Engineer: The site on ZapA, a cell division protein from Flavobacteriia, mixes greasy helical side chains with glutamines and charged residues. How does a nanobody cover the nonpolar surface while leaving the polar groups satisfied?

The target sequence is: MPKVSLKLEIAGRTYPISVLETEQERVLDASKTLNDAINSLKKQYAVNDLQDLMAMASLQLILKSNQNHQGELNQVERKLESLEKEISNL

The starting nanobody is: EVQLVESGGGLVQPGRSLTLSCAASGFTFSSYFTGWYRQAPGKQRELVAAILLEFGFYADSVKGRFTISRDNAKNSIYLQMNSLRPEDTALYYCARIDDLAAGKVDVWGQGTQVTVSS

Modelled complex:
């Protein structure tokens, strides 16, 4: 499987990595998402400590991911309850 | 109904300490960034401190002087303000933060005034 070498930039530091060619876009997109969050926090809140910025960004991204999974499960549950209600009216 | 109610503001002399409280109803703090913002006259509202779980984060201007904490049993967060300066004078707002990086606050308290003056 072909691999590509990347210089992945996160918070101004460069990480040389090797990834599968088919995963290159996902890895670059992930680093961009993290960098955008870090830069947005820095601009909005006058917080300059990089360790704090990375912790804030990481925690917020994980919280959003967990909320999305729970939201998807709640939607399915609501649809099943609605269908059950329609059937019980037969 | 999600509500945040601040208390503990007042007039204090420079160099003194004050503790703000924020009581939450209609939600628990465990899943949300929550924190304190302040707005001085003629200025934009700015973040002072935010907390998630046990992790507190601070604006550079208050780091080392202010401490954010929470008490899950009382469903409350606190801001301990030490070594107060005249530039800390502002309305202090408790907030539930929907997306910290995007700057989205979805619930504001009414505000409590802190005035630091001799």
């Amino acid at each position: 499987m072909p691999k590509v070498s990347l210089k992945l930039e996160i918070a101004g530091r460069t990480y040389p990595i090797s990834v599968l060619e088919t995963e290159q876009e996902r890895v670059l997109d992930a680093s961009k998402t993290l960098n955008d969050a870090i830069n947005s926090l820095k601009k909005q809140y006058a917080v300059n400590d990089l360790q704090d910025l990375m912790a804030m960004a990481s925690l917020q991204l994980i919280l959003k991911s967990n909320q999305n999974h729970q939201g998807e499960l709640n939607q399915v549950e609501r649809k099943l309850e609605s269908l059950e209600k329609e059937i019980s009216n037969l | 109904e999600v509500q945040l109610v601040e208390s503990g503001g007042g007039l204090v002399q420079p160099g003194r300490s004050l503790t703000l409280s924020c009581a939450a109803s209609g939600f628990t703090f465990s899943s949300y960034f929550t924190g304190w913002y302040r707005q001085a006259p003629g200025k934009q509202r700015e973040l002072v401190a935010a907390i998630l779980l046990e992790f507190g984060f601070y604006a550079d201007s208050v780091k080392g002087r202010f401490t954010i904490s929470r008490d899950n049993a009382k469903n409350s967060i606190y801001l301990q303000m030490n070594s107060l300066r005249p530039e800390d004078t502002a309305l202090y707002y408790c907030a539930r933060i929907d997306d910290l990086a995007a700057g989205k606050v979805d619930v504001w308290g009414q505000g409590t005034q802190v005035t630091v003056s001799s």

Analyst: It sets hydrophobic side chains from its binding loops, the CDRs, against the helices and offers polar partners around them. All structures and binding effects here are computed estimates that await experimental confirmation. Numbering runs sequentially along each chain, not by an antibody scheme.

Engineer: The start is our working design. Its CDR2 residue F57 lies against target D52, A55, M56 and L59. What does F57I do?

Analyst: It gives a predicted loss, with no reliable binding pose. Isoleucine is still hydrophobic, but it branches next to the backbone and probably lacks the ring's reach.

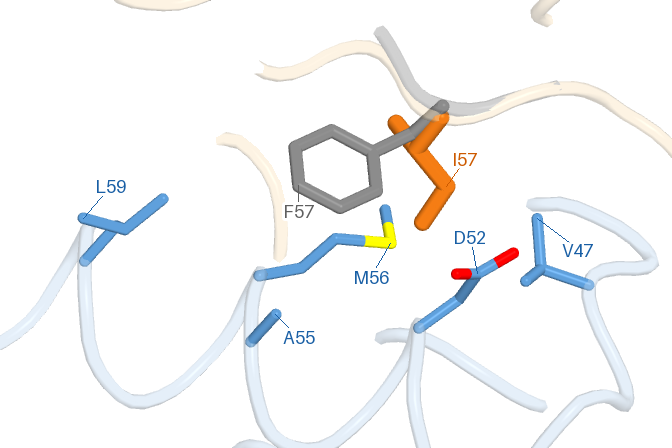
F57I is overlaid on the earlier pose, with the old side chain gray, the new one orange and target V47, D52, A55, M56 and L59 blue. Only one of the repeated predictions is pictured each time, with dashes for its possible hydrogen bonds; the text goes by what most predictions agree on, which may be fewer bonds.

Engineer: In CDR1, F33 touches target L59, Q60 and L63, while D99 in CDR3 meets target Q60 and forms a salt bridge with K64. What about F33M with D99R?

Analyst: The pair brings a predicted loss and cannot be placed confidently. Arginine may repel the target lysine, though either edit could be responsible.

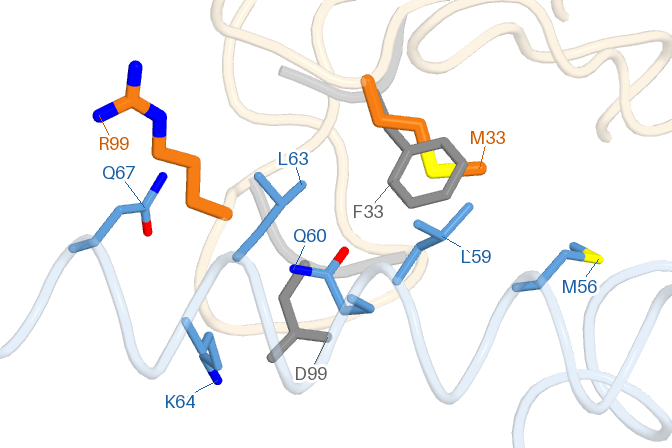
F33M and D99R are overlaid on the earlier pose near target L59, Q60, L63 and K64.

Engineer: A59 in CDR2 grazes the target loop at Y45, A46 and V47. How does A59V fare?

Analyst: This is a predicted gain, and V59 enters the working design. Valine only brushes target A46 and V47, and binder A101 loses a backbone hydrogen bond to target S40, so the contacts don't explain the gain.

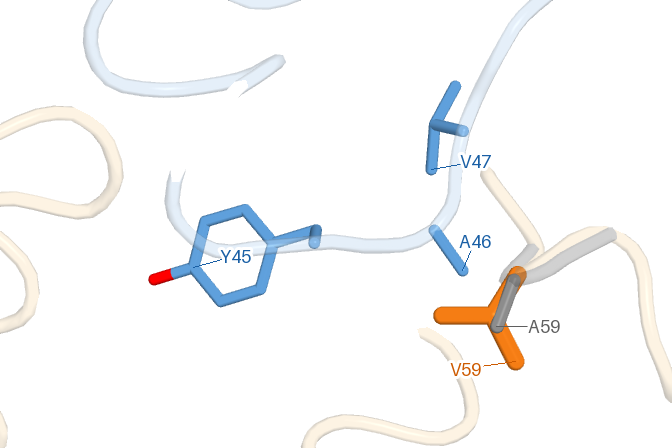
A59V is shown beside target Y45, A46 and V47.

Engineer: A102 in CDR3 only just reaches target Q44. What happens with A102D?

Analyst: A loss is predicted. Aspartate makes the same marginal contact, so it may bring a charge to the interface without a partner to repay the water it displaces.

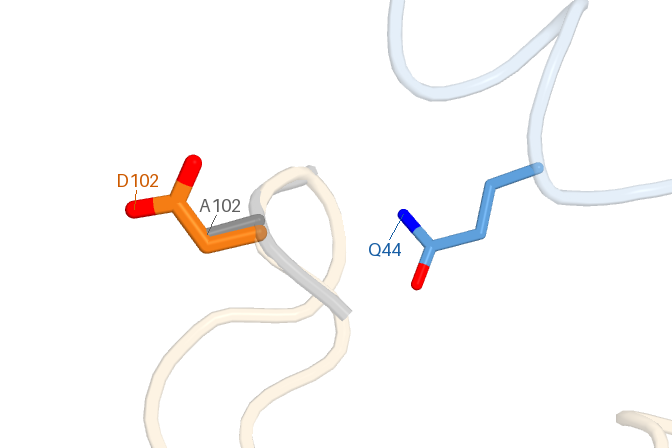
A102D is shown beside target Q44.

Engineer: L52 in CDR2 rests on target L59 and L63. And L52V?

Analyst: Predicted binding is essentially unchanged, and leucine stays. Valine keeps target L59 but releases L63, which binder S31 now touches. Shifts among the neighbours may offset the shorter side chain.

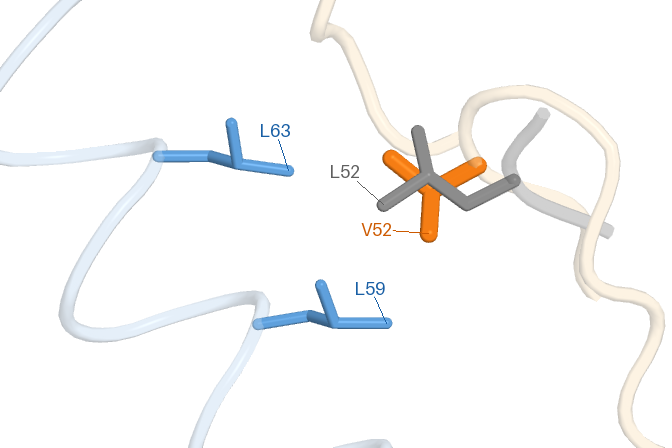
L52V is shown with target L59 and L63.

Engineer: Back at binder A102, on the fringe of target Q44, what does A102P do?

Analyst: The predicted loss is large, and no dependable pose emerges. Proline restricts the backbone and removes its amide hydrogen, which could distort the adjacent stretch of CDR3.

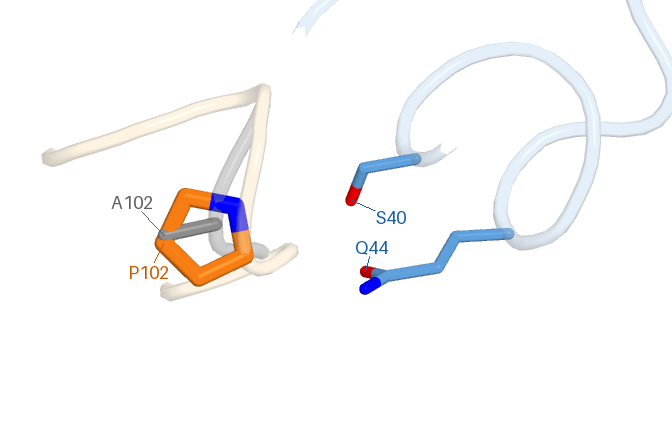
A102P is shown near target S40 and Q44.

Engineer: How about L52D, where the binder's leucine meets target L59 and L63?

Analyst: That candidate suffers a large predicted loss and has no convincing pose. Since valine is tolerated, the likely trouble is a carboxylate facing leucines that cannot hydrogen-bond to it.

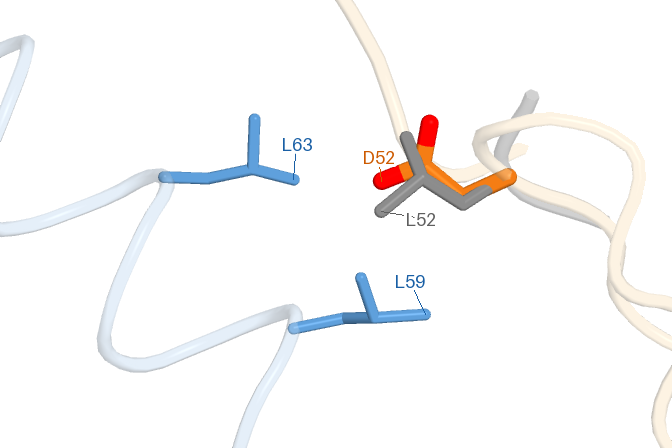
L52D is shown with target L59 and L63.

Engineer: Binder F33 contacts target L59, Q60 and L63. What comes of F33L?

Analyst: A predicted gain, so L33 joins V59 in the working design. Leucine sits against target M56 and Q60. Binder L52 picks up those same residues and binder L53 reaches target L63, while binder F57 leaves target A55 and L59. The smaller side chain seems to let the loops settle differently on the helix.

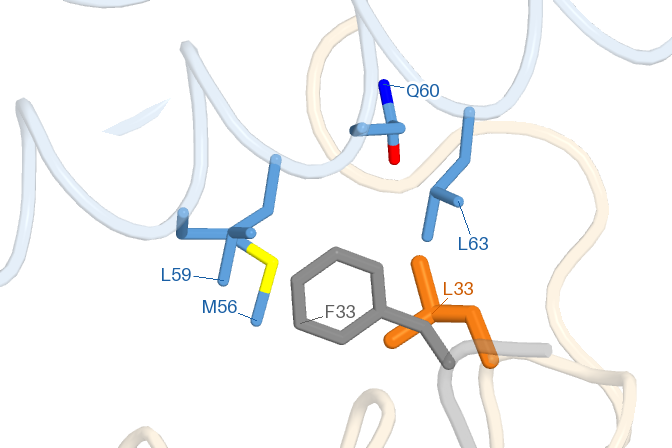
F33L is shown with target M56, L59, Q60 and L63.

Engineer: Y32 in CDR1 has no steady target contact. A101 in CDR3 touches target A37 and L41, and its backbone hydrogen-bonds to Q44. What of Y32S with A101I?

Analyst: Together they yield a predicted gain, and both are carried forward. I101 keeps alanine's contacts and adds packing against target Q60 and L61, plus backbone hydrogen bonds to S40 and Q60. Better filling of a hydrophobic pocket is plausible, but this candidate doesn't separate the edits.

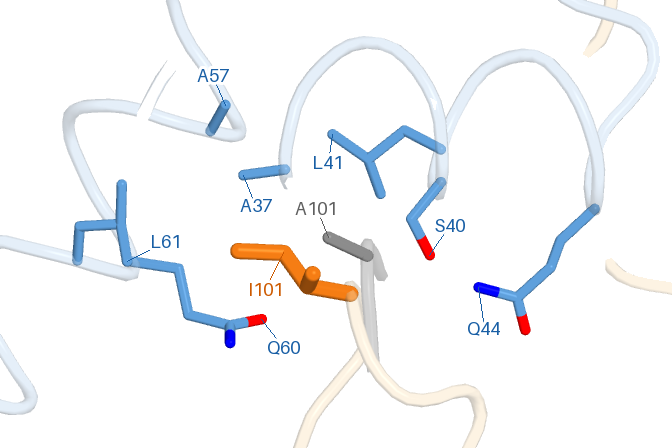
A101I is shown among target A37, S40, L41, Q44, Q60 and L61.

Engineer: Binder I101 now nestles among target A37, L41, Q60 and L61. What does I101H do?

Analyst: It causes a large predicted loss, leaving the pose uncertain. A rigid, polar ring probably suits this mostly nonpolar pocket poorly.

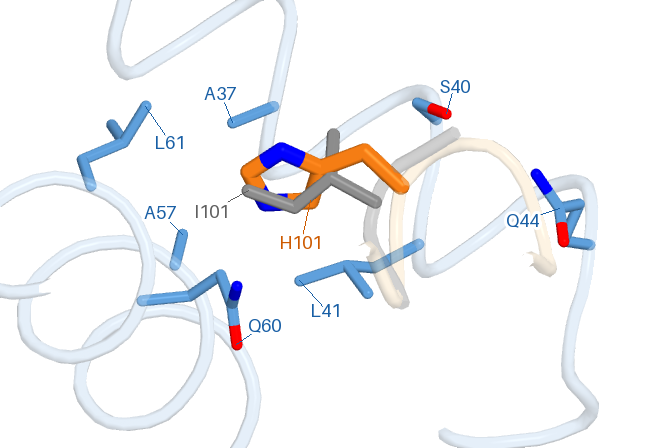
I101H is shown among target A37, L41, Q60 and L61.

Engineer: In the working design, V59 now leans on target Y45. What if V59A restores the alanine?

Analyst: The prediction is about level, and V59 is retained. Alanine skims target Y45, A46 and V47. Valine's earlier advantage apparently depends on the surrounding sequence.

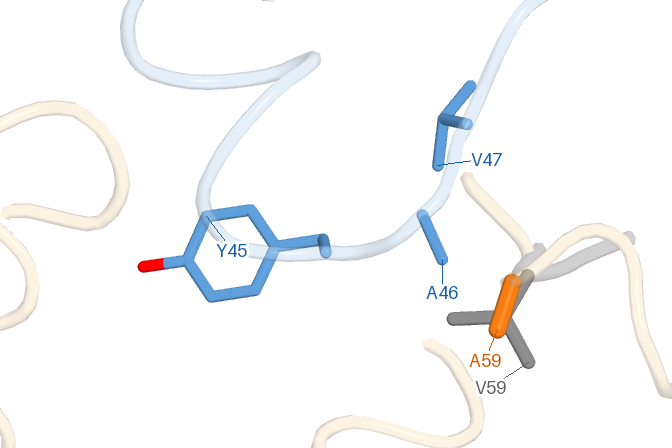
V59A is shown beside target Y45, A46 and V47.

Engineer: Binder D99 hydrogen-bonds to target Q60 and lies against K64. How does D99L come out?

Analyst: As a large predicted loss, without a trustworthy pose. A leucine side chain can neither accept that hydrogen bond nor complement the lysine's charge, which may explain the cost.

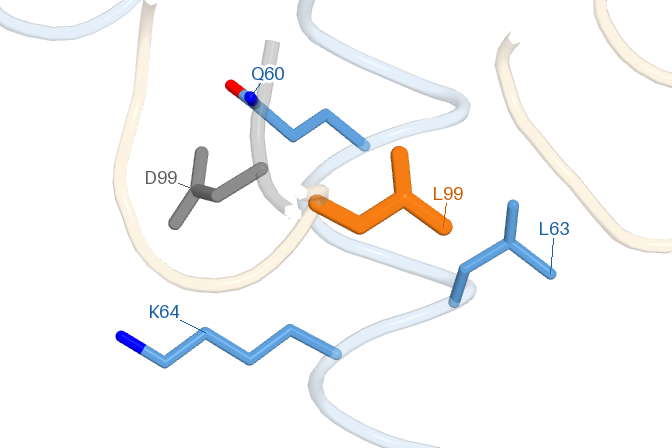
D99L is shown with target Q60, L63 and K64.

Engineer: Binder F57 now covers target V47, D52, L53 and M56, and G103 in CDR3 lightly touches target Q44 and Y45. What about F57V with G103V?

Analyst: A large loss is predicted, with no settled pose. Valine may be too short at 57, echoing isoleucine, or may crowd the loop where glycine fits. Their shares can't be told apart.

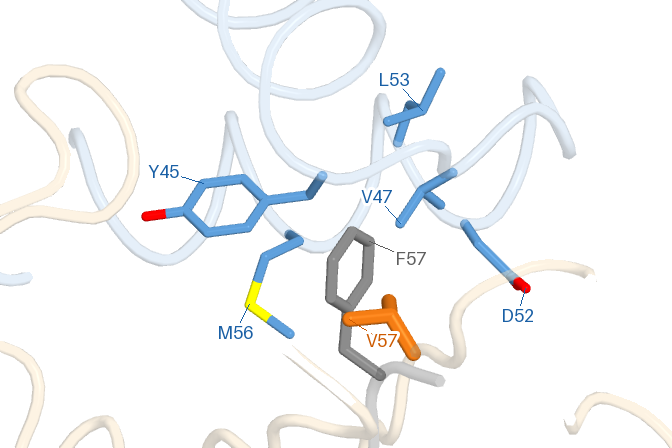
F57V is shown with target Y45, V47, D52, L53 and M56.

Engineer: What does I101F do where the binder's isoleucine contacts target A37, L41, Q60 and L61?

Analyst: The result is a predicted loss. The ring keeps those neighbours and adds target A57, but the backbone hydrogen bond to Q60 disappears, as does a salt bridge from binder D98 to target K64. The extra bulk may nudge CDR3 away from its polar partners.

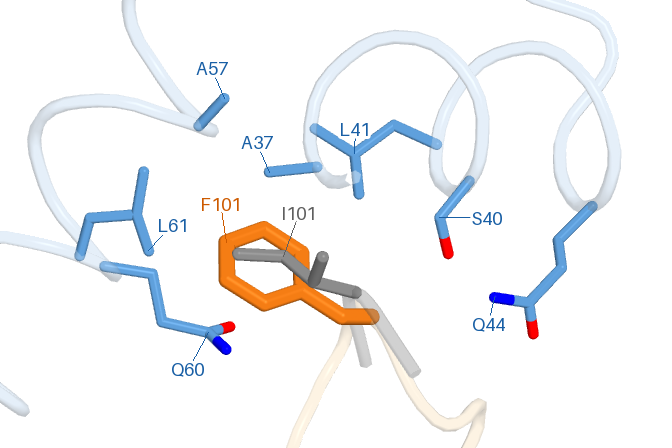
I101F is shown among target A37, L41, A57, Q60 and L61.

Engineer: F55 in CDR2 lies across target D52, A55, M56 and L59. Suppose F55L comes with I101S, in the pocket by target A37 and L41?

Analyst: This candidate shows a large predicted loss and no reliable placement. Both edits remove hydrophobic surface, which could loosen both loops, but this result alone can't assign the blame.

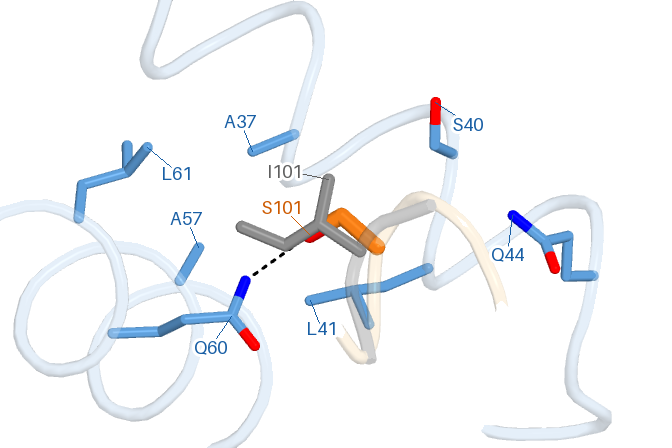
I101S is shown among target A37, L41, Q60 and L61.

Engineer: Y58 in CDR2 makes only glancing contact with target V47. And Y58T?

Analyst: Predicted binding hardly moves, so Y58 remains. Threonine's contact with target V47 is just as faint, suggesting that the ring contributes little.

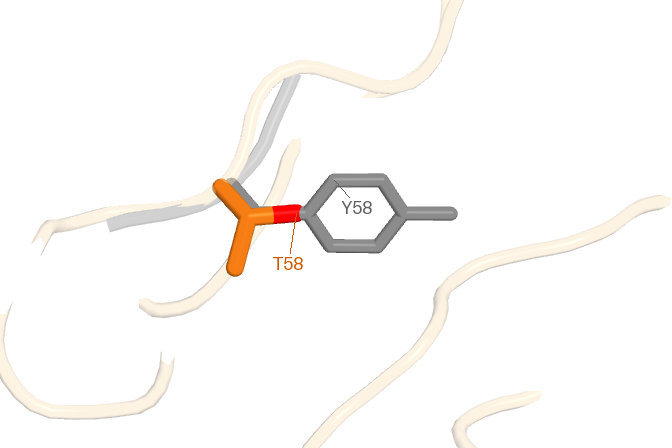
Y58T is shown with no target residue close enough to draw.

Engineer: How does F57M fare, given that the binder's ring spans target V47, D52, L53 and M56?

Analyst: Neither a gain nor a loss is predicted, and the working design keeps F57. Methionine holds on to target V47 and M56. Its long, flexible chain may supply reach that isoleucine lacks, although F57I belongs to an earlier background.

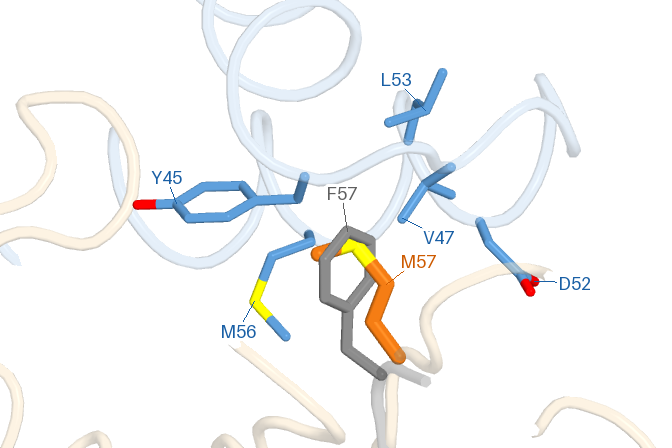
F57M is shown with target V47, D52, L53 and M56.

Engineer: What about I101S alone, replacing the binder side chain that meets target A37, L41, Q60 and L61?

Analyst: It produces a predicted loss. Serine touches target A37 and hydrogen-bonds to Q60, but gives up L41 and L61, and binder D98 loses its salt bridge to target K64. The polar contact apparently doesn't make up for these. The loss is larger with F55L included, which suggests that binder F55 matters too.

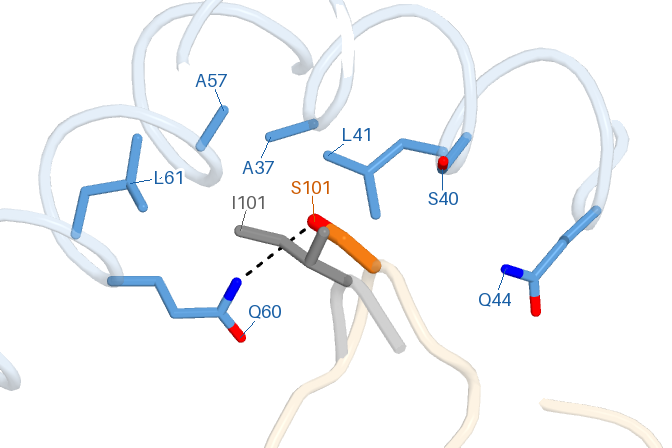
I101S is shown with target A37, L41, Q44, Q60 and L61.

Engineer: Threonine branches like isoleucine. What does I101T do in that same target pocket?

Analyst: A predicted loss follows here too. Threonine keeps target A37 and hydrogen bonds to S40, Q44 and Q60, yet misses L41 and L61. Branching seems insufficient without the nonpolar length to reach those leucines.

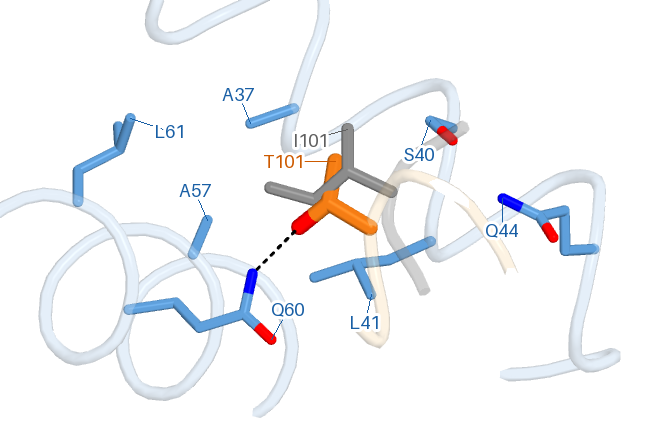
I101T is shown among target A37, S40, L41, Q44, Q60 and L61.

Engineer: Which candidate ranks best overall?

Analyst: The one carrying Y32S, F33L, A59V and A101I. It shows a large predicted gain over the start, with moderate confidence in its modelled interface.

Its sequence is: EVQLVESGGGLVQPGRSLTLSCAASGFTFSSSLTGWYRQAPGKQRELVAAILLEFGFYVDSVKGRFTISRDNAKNSIYLQMNSLRPEDTALYYCARIDDLIAGKVDVWGQGTQVTVSS

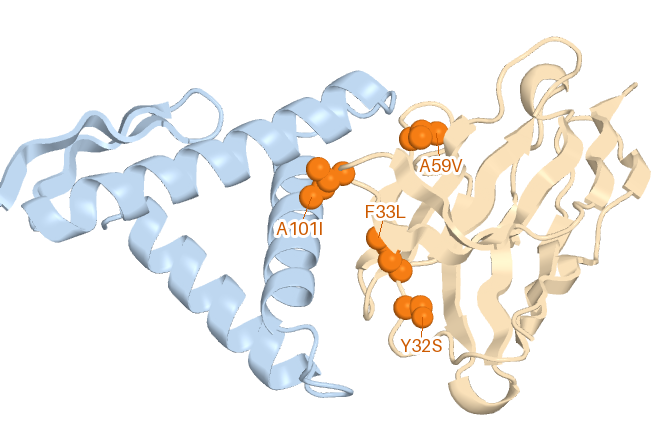
The final complex is shown with the target pale blue, the binder pale orange and the side chains that differ from the start as orange spheres.

Engineer: So what does this target want from a binder?

Analyst: The predictions favor well-fitted hydrophobic side chains bordered by polar partners. In CDR3, L100 lies against target L41, Y45 and M56, while position 101 does best with isoleucine, which reaches target A37, L41 and L61. Along the target helix from D52 to L63, they favor leucine at binder 33, leucine or valine at 52, probably phenylalanine at 55, and phenylalanine or methionine at 57. Binder 58 and 59 appear more forgiving.

At the edges, binder D98 and D99 offer acidic side chains to target K64 and Q60. In the framework, L47 touches target Y45, D60 hydrogen-bonds to target A46 and N48, and K63 pairs with target D49 and D52, though no edit tests these framework contacts.

The predictions argue against rings or small polar residues at binder 101, aspartate at 52, isoleucine at 57, leucine at 99, and proline or aspartate at 102.